# Minibinder variants against Blattabacterium ferritin

The target was ferritin from Blattabacterium.

Target sequence: MLSEKIQTELIKQLNRESESSQLYLSMASWVERKGYEGICEFLYDHSNEERIHMLKLIRYINKRGGNVVSYNNNISIINITCVSLKELFMKLFEHEKKISKEINYLVEISFQEKDYFTYSFLQWYVEEQIEEEALSKMILDKIKLIGEDKGGLYLFDRDIKNFHKNKKF

Starting binder: RHRPLSRRARRRLRELARRNRRAIRRGESDDDVLLGIFDFLADLGVEFRYDDAFFDFFGDLADENGGDDTTARDFLDFIERRLQ

Predicted starting complex, target first:
Amino acid sequence: MLSEKIQTELIKQLNRESESSQLYLSMASWVERKGYEGICEFLYDHSNEERIHMLKLIRYINKRGGNVVSYNNNISIINITCVSLKELFMKLFEHEKKISKEINYLVEISFQEKDYFTYSFLQWYVEEQIEEEALSKMILDKIKLIGEDKGGLYLFDRDIKNFHKNKKF
Amino acid sequence: RHRPLSRRARRRLRELARRNRRAIRRGESDDDVLLGIFDFLADLGVEFRYDDAFFDFFGDLADENGGDDTTARDFLDFIERRLQ
């Protein structure tokens, strides 16, 4: 059975995964209007992945006898305003780092309470965050190297689909 | 529950049981063996993406063995029974 503290923090985390899905979706919509087909597909696919992360948390809470429906949450709407590709991927990298810190906190409290089932379950999220940080950082670094080189950006947009297909490092 | 564990999942859980039984025989503390069990379970959850069969198994394990006085032997006994 989940403690009240663990259940509360798991619900906060599922809401963060929902917000993450919305962020990727909003950014995908923005780049689609800019004509970056490869980057757009990458961001749409990542939006769907973040939704899967949310659903897994919901199912876990239910399996442990929690109740997601009884909790109120305040979800901030994520707005994409006045961004370049560099600014977009800077925000994504910072977002992934924040999620990683939140997952690490949840791991810490589950271990402190000796809730080893939650600790064990969260390791899947830890593994996901290692990959998400590395991928978002690599993309940001490539965008910085490309700068305003239109040829470089064209090749990156073409090739980013392959990154999505090869998410495993 | 609804779905039986796959042949691959059962093989991996037998490996988990063998390794942790050996740890007990070597005299490792109950706390260390428990952490080893949960680390192995975490690896399997990642491997099987917590699919329905593994999710149900993990839930049943938690329901039976969620008490503070549960030992590493209790977890291994449960796992081995479910593999029969």
């Amino acid at each position: 059975m989940l403690s009240e503290k663990i259940q509360t923090e798991l619900i906060k985390q599922l809401n963060r995964e929902s917000e993450s899905s919305q962020l990727y979706l909003s950014m995908a919509s923005w780049v689609e209007r800019k004509g970056y087909e490869g980057i757009c597909e990458f961001l749409y696919d990542h939006s769907n992945e973040e939704r899967i992360h949310m659903l897994k948390l919901i199912r876990y809470i239910n399996k442990r006898g929690g109740n997601v429906v009884s909790y109120n949450n305040n979800i901030s709407i994520i707005n994409i305003t006045c961004v370049s590709l560099k600014e977009l991927f800077m925000k994504l990298f910072e977002h992934e780092k924040k999620i990683s810190k939140e997952i690490n906190y949840l791991v810490e409290i589950s271990f402190q309470e000796k809730d080893y089932f939650t600790y064990s379950f969260l390791q899947w999220y830890v593994e996901e965050q290692i990959e998400e940080e590395a991928l978002s950082k690599m993309i940001l670094d490539k965008i910085k190297l490309i700068g305003e080189d239109k040829g470089g950006l064209y090749l990156f947009d073409r090739d980013i689909k392959n990154f999505h297909k090869n998410k495993k490092f | 529950r609804h779905r039986p564990l796959s042949r691959r999942a059962r093989r991996r859980l037998r490996e988990l049981a063998r390794r942790n039984r050996r740890a007990i025989r070597r005299g490792e503390s109950d706390d260390d063996v428990l952490l080893g069990i949960f680390d192995f379970l975490a690896d399997l959850g990642v491997e099987f993406r917590y699919d329905d069969a593994f999710f149900d198994f993990f839930g049943d394990l938690a329901d039976e063995n969620g008490g503070d006085d549960t030992t590493a032997r209790d977890f291994l006994d449960f796992i081995e029974r479910r593999l029969q």

All structures and outcomes described here were computed predictions, and none was measured in a laboratory.

## Binder helices 2 and 3 and the loops

The first mutant carried Asp39Phe in binder helix 2, where the aspartate only grazed target Tyr119. The mutation was predicted to be binding-neutral, so the starting binder remained the working design. Phe39 lay against target Phe111 and Tyr119, and binder Tyr50 gained hydrogen bonds. However, binder Ala42 lost its hydrogen bond to target Ser120, and binder Val46 traded target Trp124 for Gln123, so gains and losses may have cancelled.

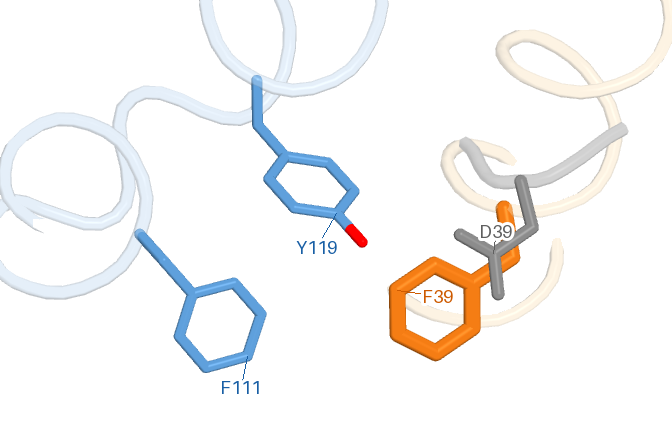
Asp39Phe beside target Phe111 and Tyr119, with the old side chain in gray, the new one in orange and target residues in blue. Only one of the repeated predictions is pictured each time, with dashes for its possible hydrogen bonds; the text counts only contacts that most of the models share.

Arg1His/Tyr50Arg altered two binder loop residues: Arg1 had no lasting target contact, while Tyr50 rested on target Phe121 and Trp124. Predicted affinity turned out far lower. No reliable binding pose emerged. A charged side chain may have suited that aromatic surface poorly, but this mutant could not separate the two mutations.

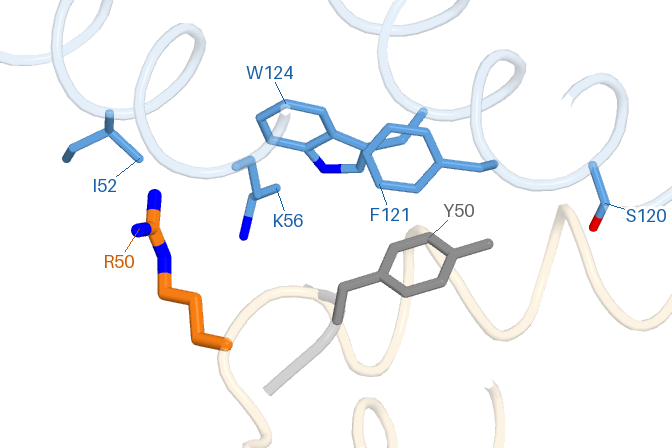
Tyr50Arg overlaid on the earlier pose, near target Lys56, Phe121 and Trp124.

Ala42Tyr/Asp52Glu spanned helices 2 and 3. Binder Ala42 had touched target Ser120 and Gln123, and binder Asp52 had formed a salt bridge with target Arg59. The change severely hurt modelled binding, and the binder could not be placed with confidence. Because glutamate preserved the charge, crowding by the tyrosine was a plausible but unproven cause.

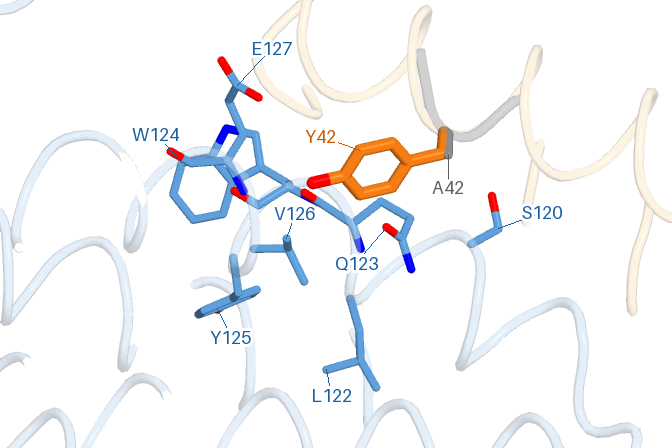
Ala42Tyr overlaid on the earlier pose, near target Ser120, Gln123 and Trp124.

Phe55Glu/Gly66Tyr lay within helix 3, where Phe55 had nestled among target Arg59, Tyr60, Lys63 and Phe121, and Gly66 had brushed target Phe117. The computed verdict was a large loss. The pose became uncertain, perhaps through lost aromatic packing, added bulk in place of glycine, or both.

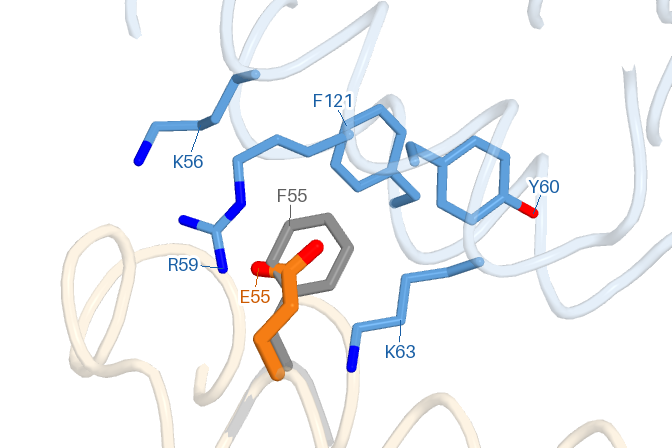
Phe55Glu overlaid on the earlier pose, among target Arg59, Tyr60, Lys63 and Phe121.

Arg1His was then tested alone, at the binder terminus that made no steady contact with ferritin. With it, the binder was expected to bind less tightly. His1 did not engage the target either. Binder Phe58 gained target Phe121 and binder Leu35 lost target Phe111, but these shifts did not explain the result. The earlier Arg1His/Tyr50Arg loss therefore could not be assigned wholly to position 50.

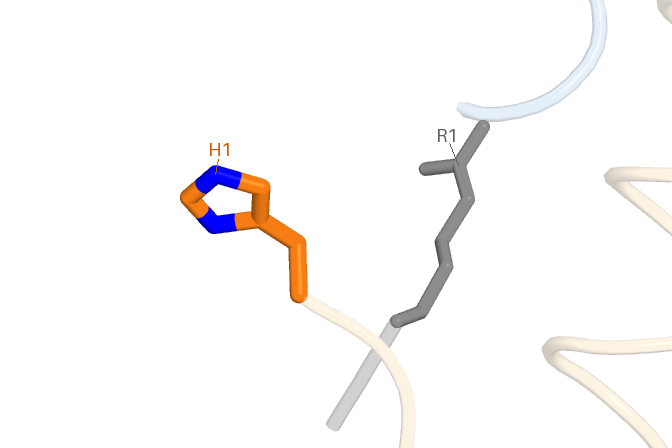
Arg1His, with the old binder overlaid on the new pose and no target residue near enough to draw.

Phe38Trp/Tyr50Lys paired another replacement of the loop tyrosine with a larger ring in helix 2. Binder Phe38 had contacted target Tyr116 and Phe117, and its backbone had hydrogen-bonded to target Ser120. The pair was a large predicted loss for binding and gave no dependable pose. Tryptophan may have been too bulky, or lysine ill-suited to target Phe121 and Trp124; neither was tested alone.

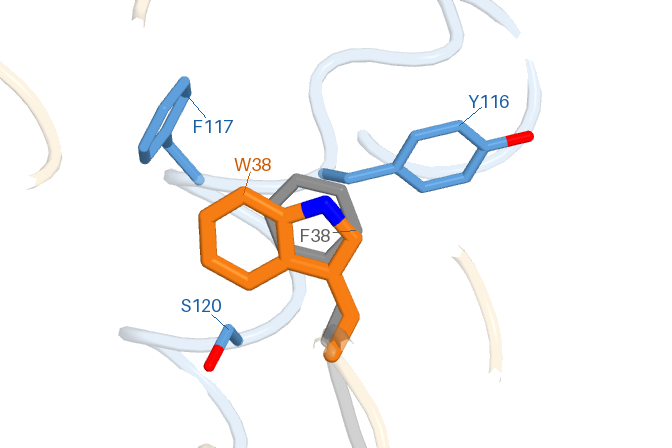
Phe38Trp beside target Tyr116, Phe117 and Ser120.

Phe58Tyr added a hydroxyl to a helix 3 ring that sat against target Phe117 and Ser120. Computed affinity fell sharply, and no convincing pose remained. The ring probably occupied a close-fitting site where a hydroxyl found too little room or no hydrogen-bond partner. The starting binder was still the working design.

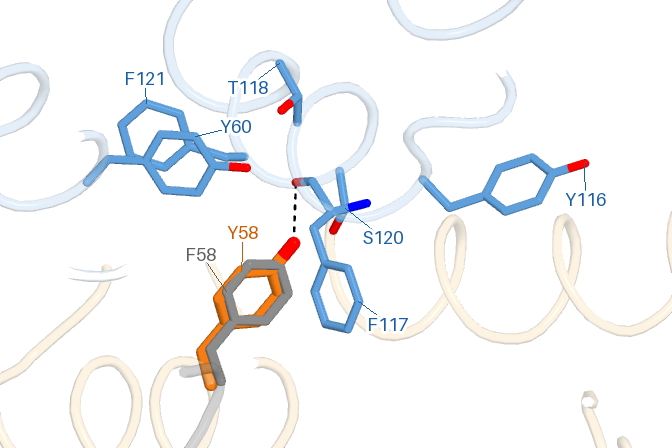
Phe58Tyr among target Tyr60, Phe117, Ser120 and Phe121.

## The surfaces around target Tyr60 and Gln123

Gly59Leu added a side chain at a helix 3 position that had no consistent target contact. The change greatly helped predicted binding, and this mutant became the working design. Binder Leu59 packed against target Arg59, Tyr60 and Lys63, although binder Asp52 lost its salt bridge and binder Phe55 exchanged target Lys63 for Lys56. Leucine likely covered the tyrosine ring and the hydrocarbon stems of the basic residues, and it also favors a helix more than glycine does.

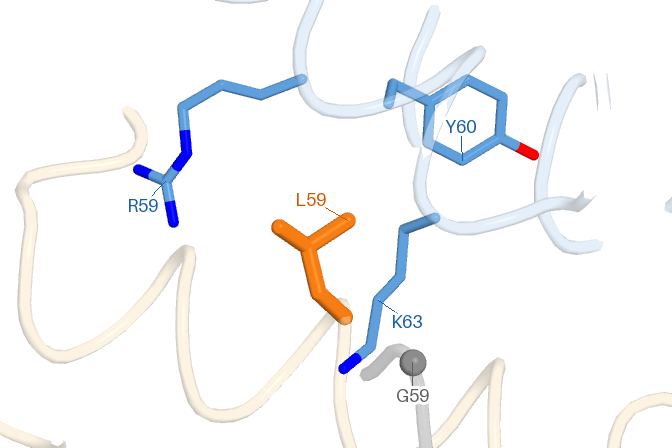
Gly59Leu beside target Arg59, Tyr60 and Lys63.

Ala42Lys lengthened the small helix 2 residue that met target Ser120 and Gln123. The prediction was a loss. Lys42 kept only the Gln123 contact, giving up both the packing and the backbone hydrogen bond with Ser120. Like the Ala42Tyr double mutant, this suggested that a short side chain let the helix approach closely.

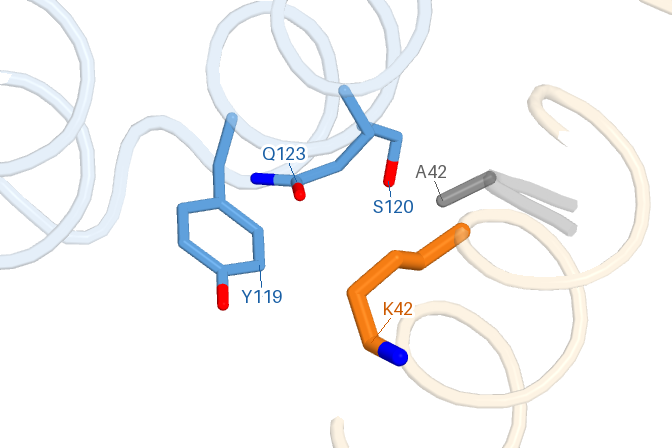
Ala42Lys beside target Tyr119, Ser120 and Gln123.

Leu59Ile substituted an isomer for the leucine lying across target Arg59, Tyr60 and Lys63. The resulting binder was expected to bind less tightly. Ile59 retained Tyr60 and Lys63 but no longer reached target Arg59. Binder Phe58 also left target Tyr60, and binder Asp60 lost its salt bridge to target Lys63. Shape apparently mattered as well as hydrophobicity, since isoleucine branches nearer the backbone.

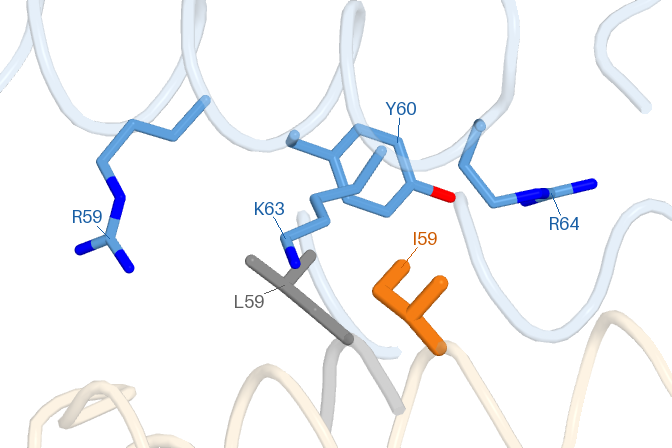
Leu59Ile beside target Arg59, Tyr60, Lys63 and Arg64.

Gly45Met replaced a helix 2 glycine that skimmed target Trp124. It was a predicted gain for binding and joined Gly59Leu in the working design. Met45 made only glancing contact with target Ser120, Phe121 and Trp124, but the adjoining loop shifted: binder Arg49 engaged target Trp124 and Glu127, while binder Tyr50 left target Lys56 and Phe121. The benefit may thus have been indirect, through a steadier helix or a better-placed loop.

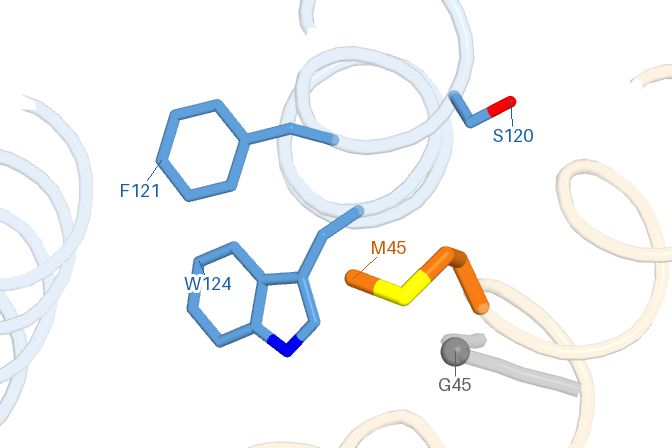
Gly45Met near target Ser120, Phe121 and Trp124.

Leu59Asp put a negative charge where leucine had covered target Arg59, Tyr60 and Lys63. Modelled affinity turned out much lower. Asp59 formed a salt bridge with target Arg59 and still touched Lys63, but lost Tyr60. Binder Phe55 also lost target Arg59, and the salt bridge from binder Asp60 disappeared. Charge pairing seemed a poor substitute for nonpolar packing, even among basic residues.

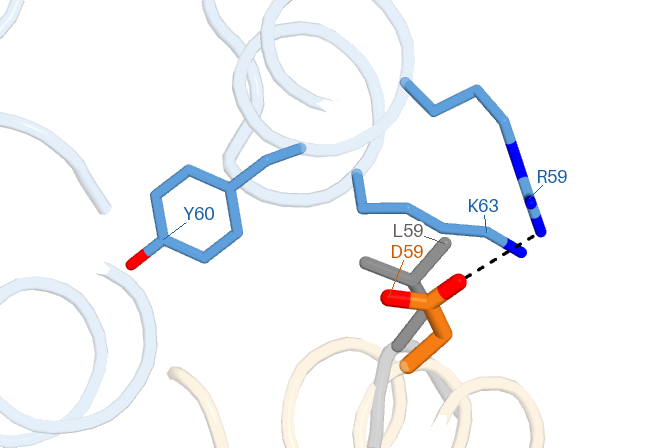
Leu59Asp beside target Arg59, Tyr60 and Lys63.

Leu5Phe/Met45Gln changed a loop leucine with no stable target contact and the methionine that lightly touched target Ser120, Phe121 and Trp124. The change was neutral for predicted binding and was not carried forward. Phe5 stayed out of the interface, while Gln45 settled against target Ser120 and Phe121. Unless the mutations offset each other, position 45 accepted a polar, helix-favoring residue about as well as methionine.

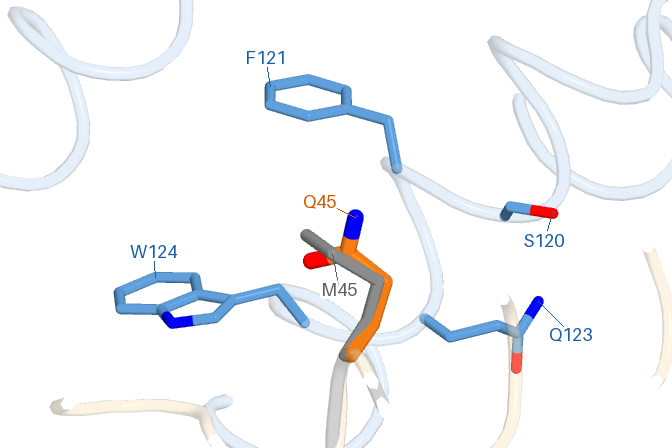
Met45Gln near target Ser120, Phe121, Gln123 and Trp124.

Val46Tyr enlarged a helix 2 residue that rested on target Gln123 and Glu127. The computed verdict was a heavy loss. Tyr46 kept Glu127 and hydrogen-bonded to target Glu131, but it lost Gln123, and binder Arg49 lost its salt bridge to target Glu127. The ring may have intruded on the acidic patch used by that arginine.

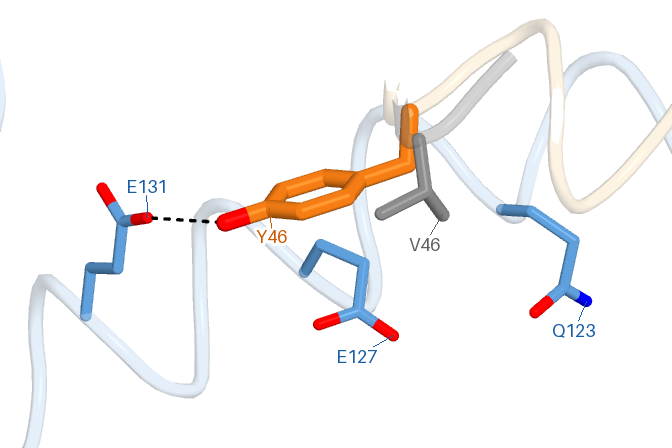
Val46Tyr beside target Gln123, Glu127 and Glu131.

## Target Phe111, Phe117 and the chain ends

Asp39Phe/Phe75Ile combined mutations in helices 2 and 4. Binder Asp39 now had no regular target contact, and binder Phe75 touched target Phe117. With both mutations, the binder was expected to bind more tightly, and both entered the working design. Phe39 met target Phe111 and Tyr119, Ile75 kept the Phe117 contact, and binder Leu35 gained target Phe111. Broader hydrophobic packing was a likely reason, but neither mutation could take sole credit: Asp39Phe had been neutral in the starting binder, and Phe75Ile was never tested alone.

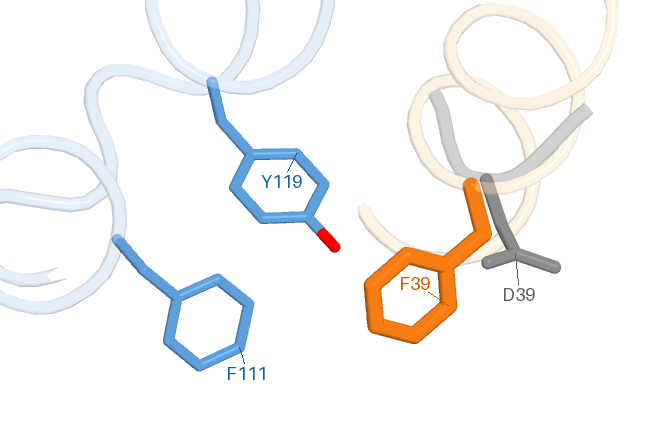
Asp39Phe beside target Phe111 and Tyr119.

Ala62Tyr replaced a helix 3 alanine that sat against target Phe117. It was a major loss for modelled binding. Tyr62 kept Phe117, reached target Lys63 and Arg64, and hydrogen-bonded to Arg64 and the backbone of target Met1. Meanwhile, binder Asp60, Asn65 and Gly66 lost their respective contacts with target Lys63, Phe117 and Met1. The large ring probably made its own contacts by displacing its neighbors.

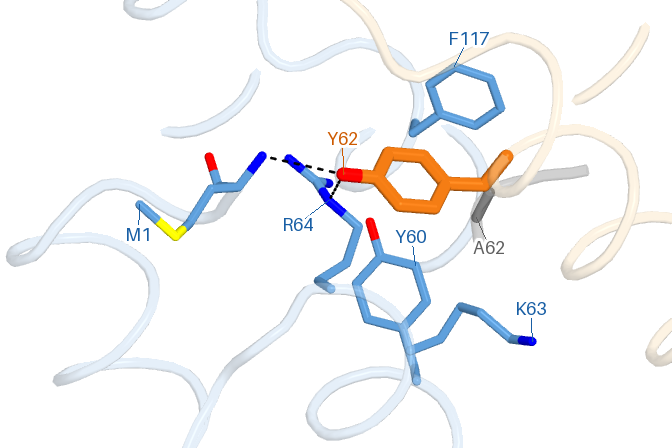
Ala62Tyr among target Met1, Lys63, Arg64 and Phe117.

Tyr50Gly removed the loop side chain that, by this stage, hydrogen-bonded to target Glu128 and lay against Glu128 and Phe169. Predicted affinity was essentially unchanged, and the working design kept Tyr50. Gly50 only brushed target Lys168 and Phe169, so the tyrosine seemed to contribute little here. The earlier double mutants had replaced it when it faced a different surface.

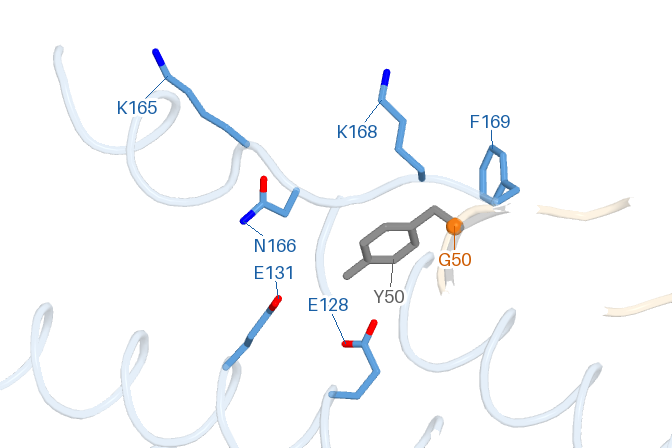
Tyr50Gly near target Glu128, Lys168 and Phe169.

Gly67Phe placed a ring in the loop after helix 3, where glycine had made marginal contact with target Met1. The change badly hurt computed binding and left no trustworthy pose from which to read contacts. The turn may have needed glycine's backbone flexibility or lacked space for a ring.

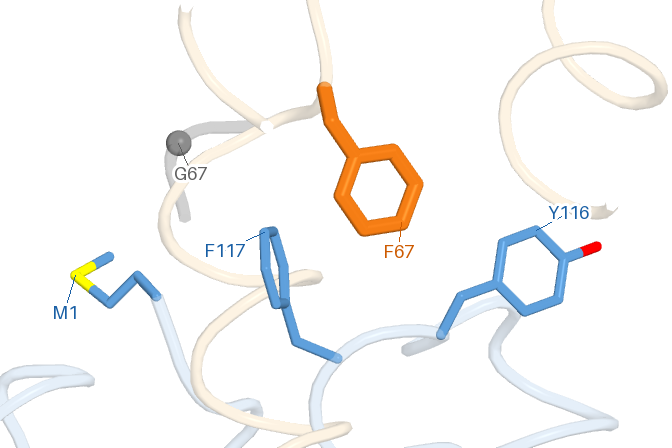
Gly67Phe overlaid on the earlier pose, near target Met1, Tyr116 and Phe117.

## The whole interface

The best design carried Asp39Phe/Gly45Met/Gly59Leu/Phe75Ile. It was predicted to bind far better than the starting binder, with a confidently modelled interface.

Final binder: RHRPLSRRARRRLRELARRNRRAIRRGESDDDVLLGIFFFLADLMVEFRYDDAFFDFFLDLADENGGDDTTARDILDFIERRLQ

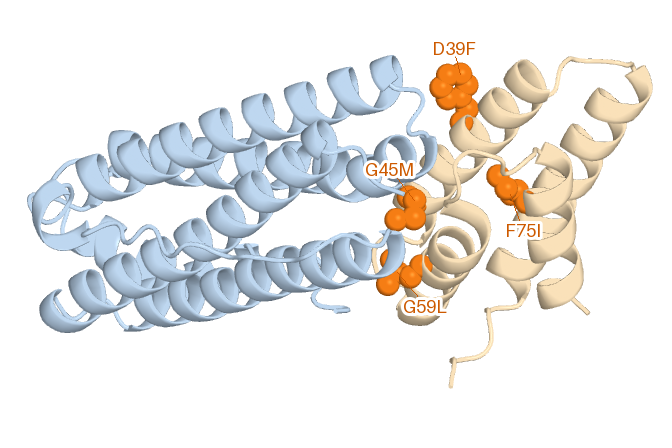
The final complex, with the target in pale blue, the binder in pale orange and the side chains that differ from the start as orange spheres.

The predictions favored close-fitting hydrophobic side chains against ferritin's aromatic surface. The clearest preferences were leucine at binder position 59, across target Arg59, Tyr60 and Lys63, and phenylalanine at binder position 58. Target Phe117 was surrounded by binder Phe38, Phe58, Leu61, Ala62 and Ile75. Binder Leu35 and Phe39 covered target Phe111, and binder Phe55 met target Phe121.

Complementary charges bordered this core, although their contributions were not isolated. Binder Arg49 paired with target Glu127, Glu128 and Glu131, binder Asp56 with target Arg59, and binder Asp60 and Asp63 with target Lys63.

Elsewhere on the binder, the predictions favored methionine or possibly glutamine at 45, small residues at 42, 46 and 62, and keeping Gly67 and Arg1. They disfavored isoleucine or aspartate at 59, a hydroxyl on Phe58, and bulky side chains at 42, 46, 62 or 67, even where these offered new hydrogen bonds.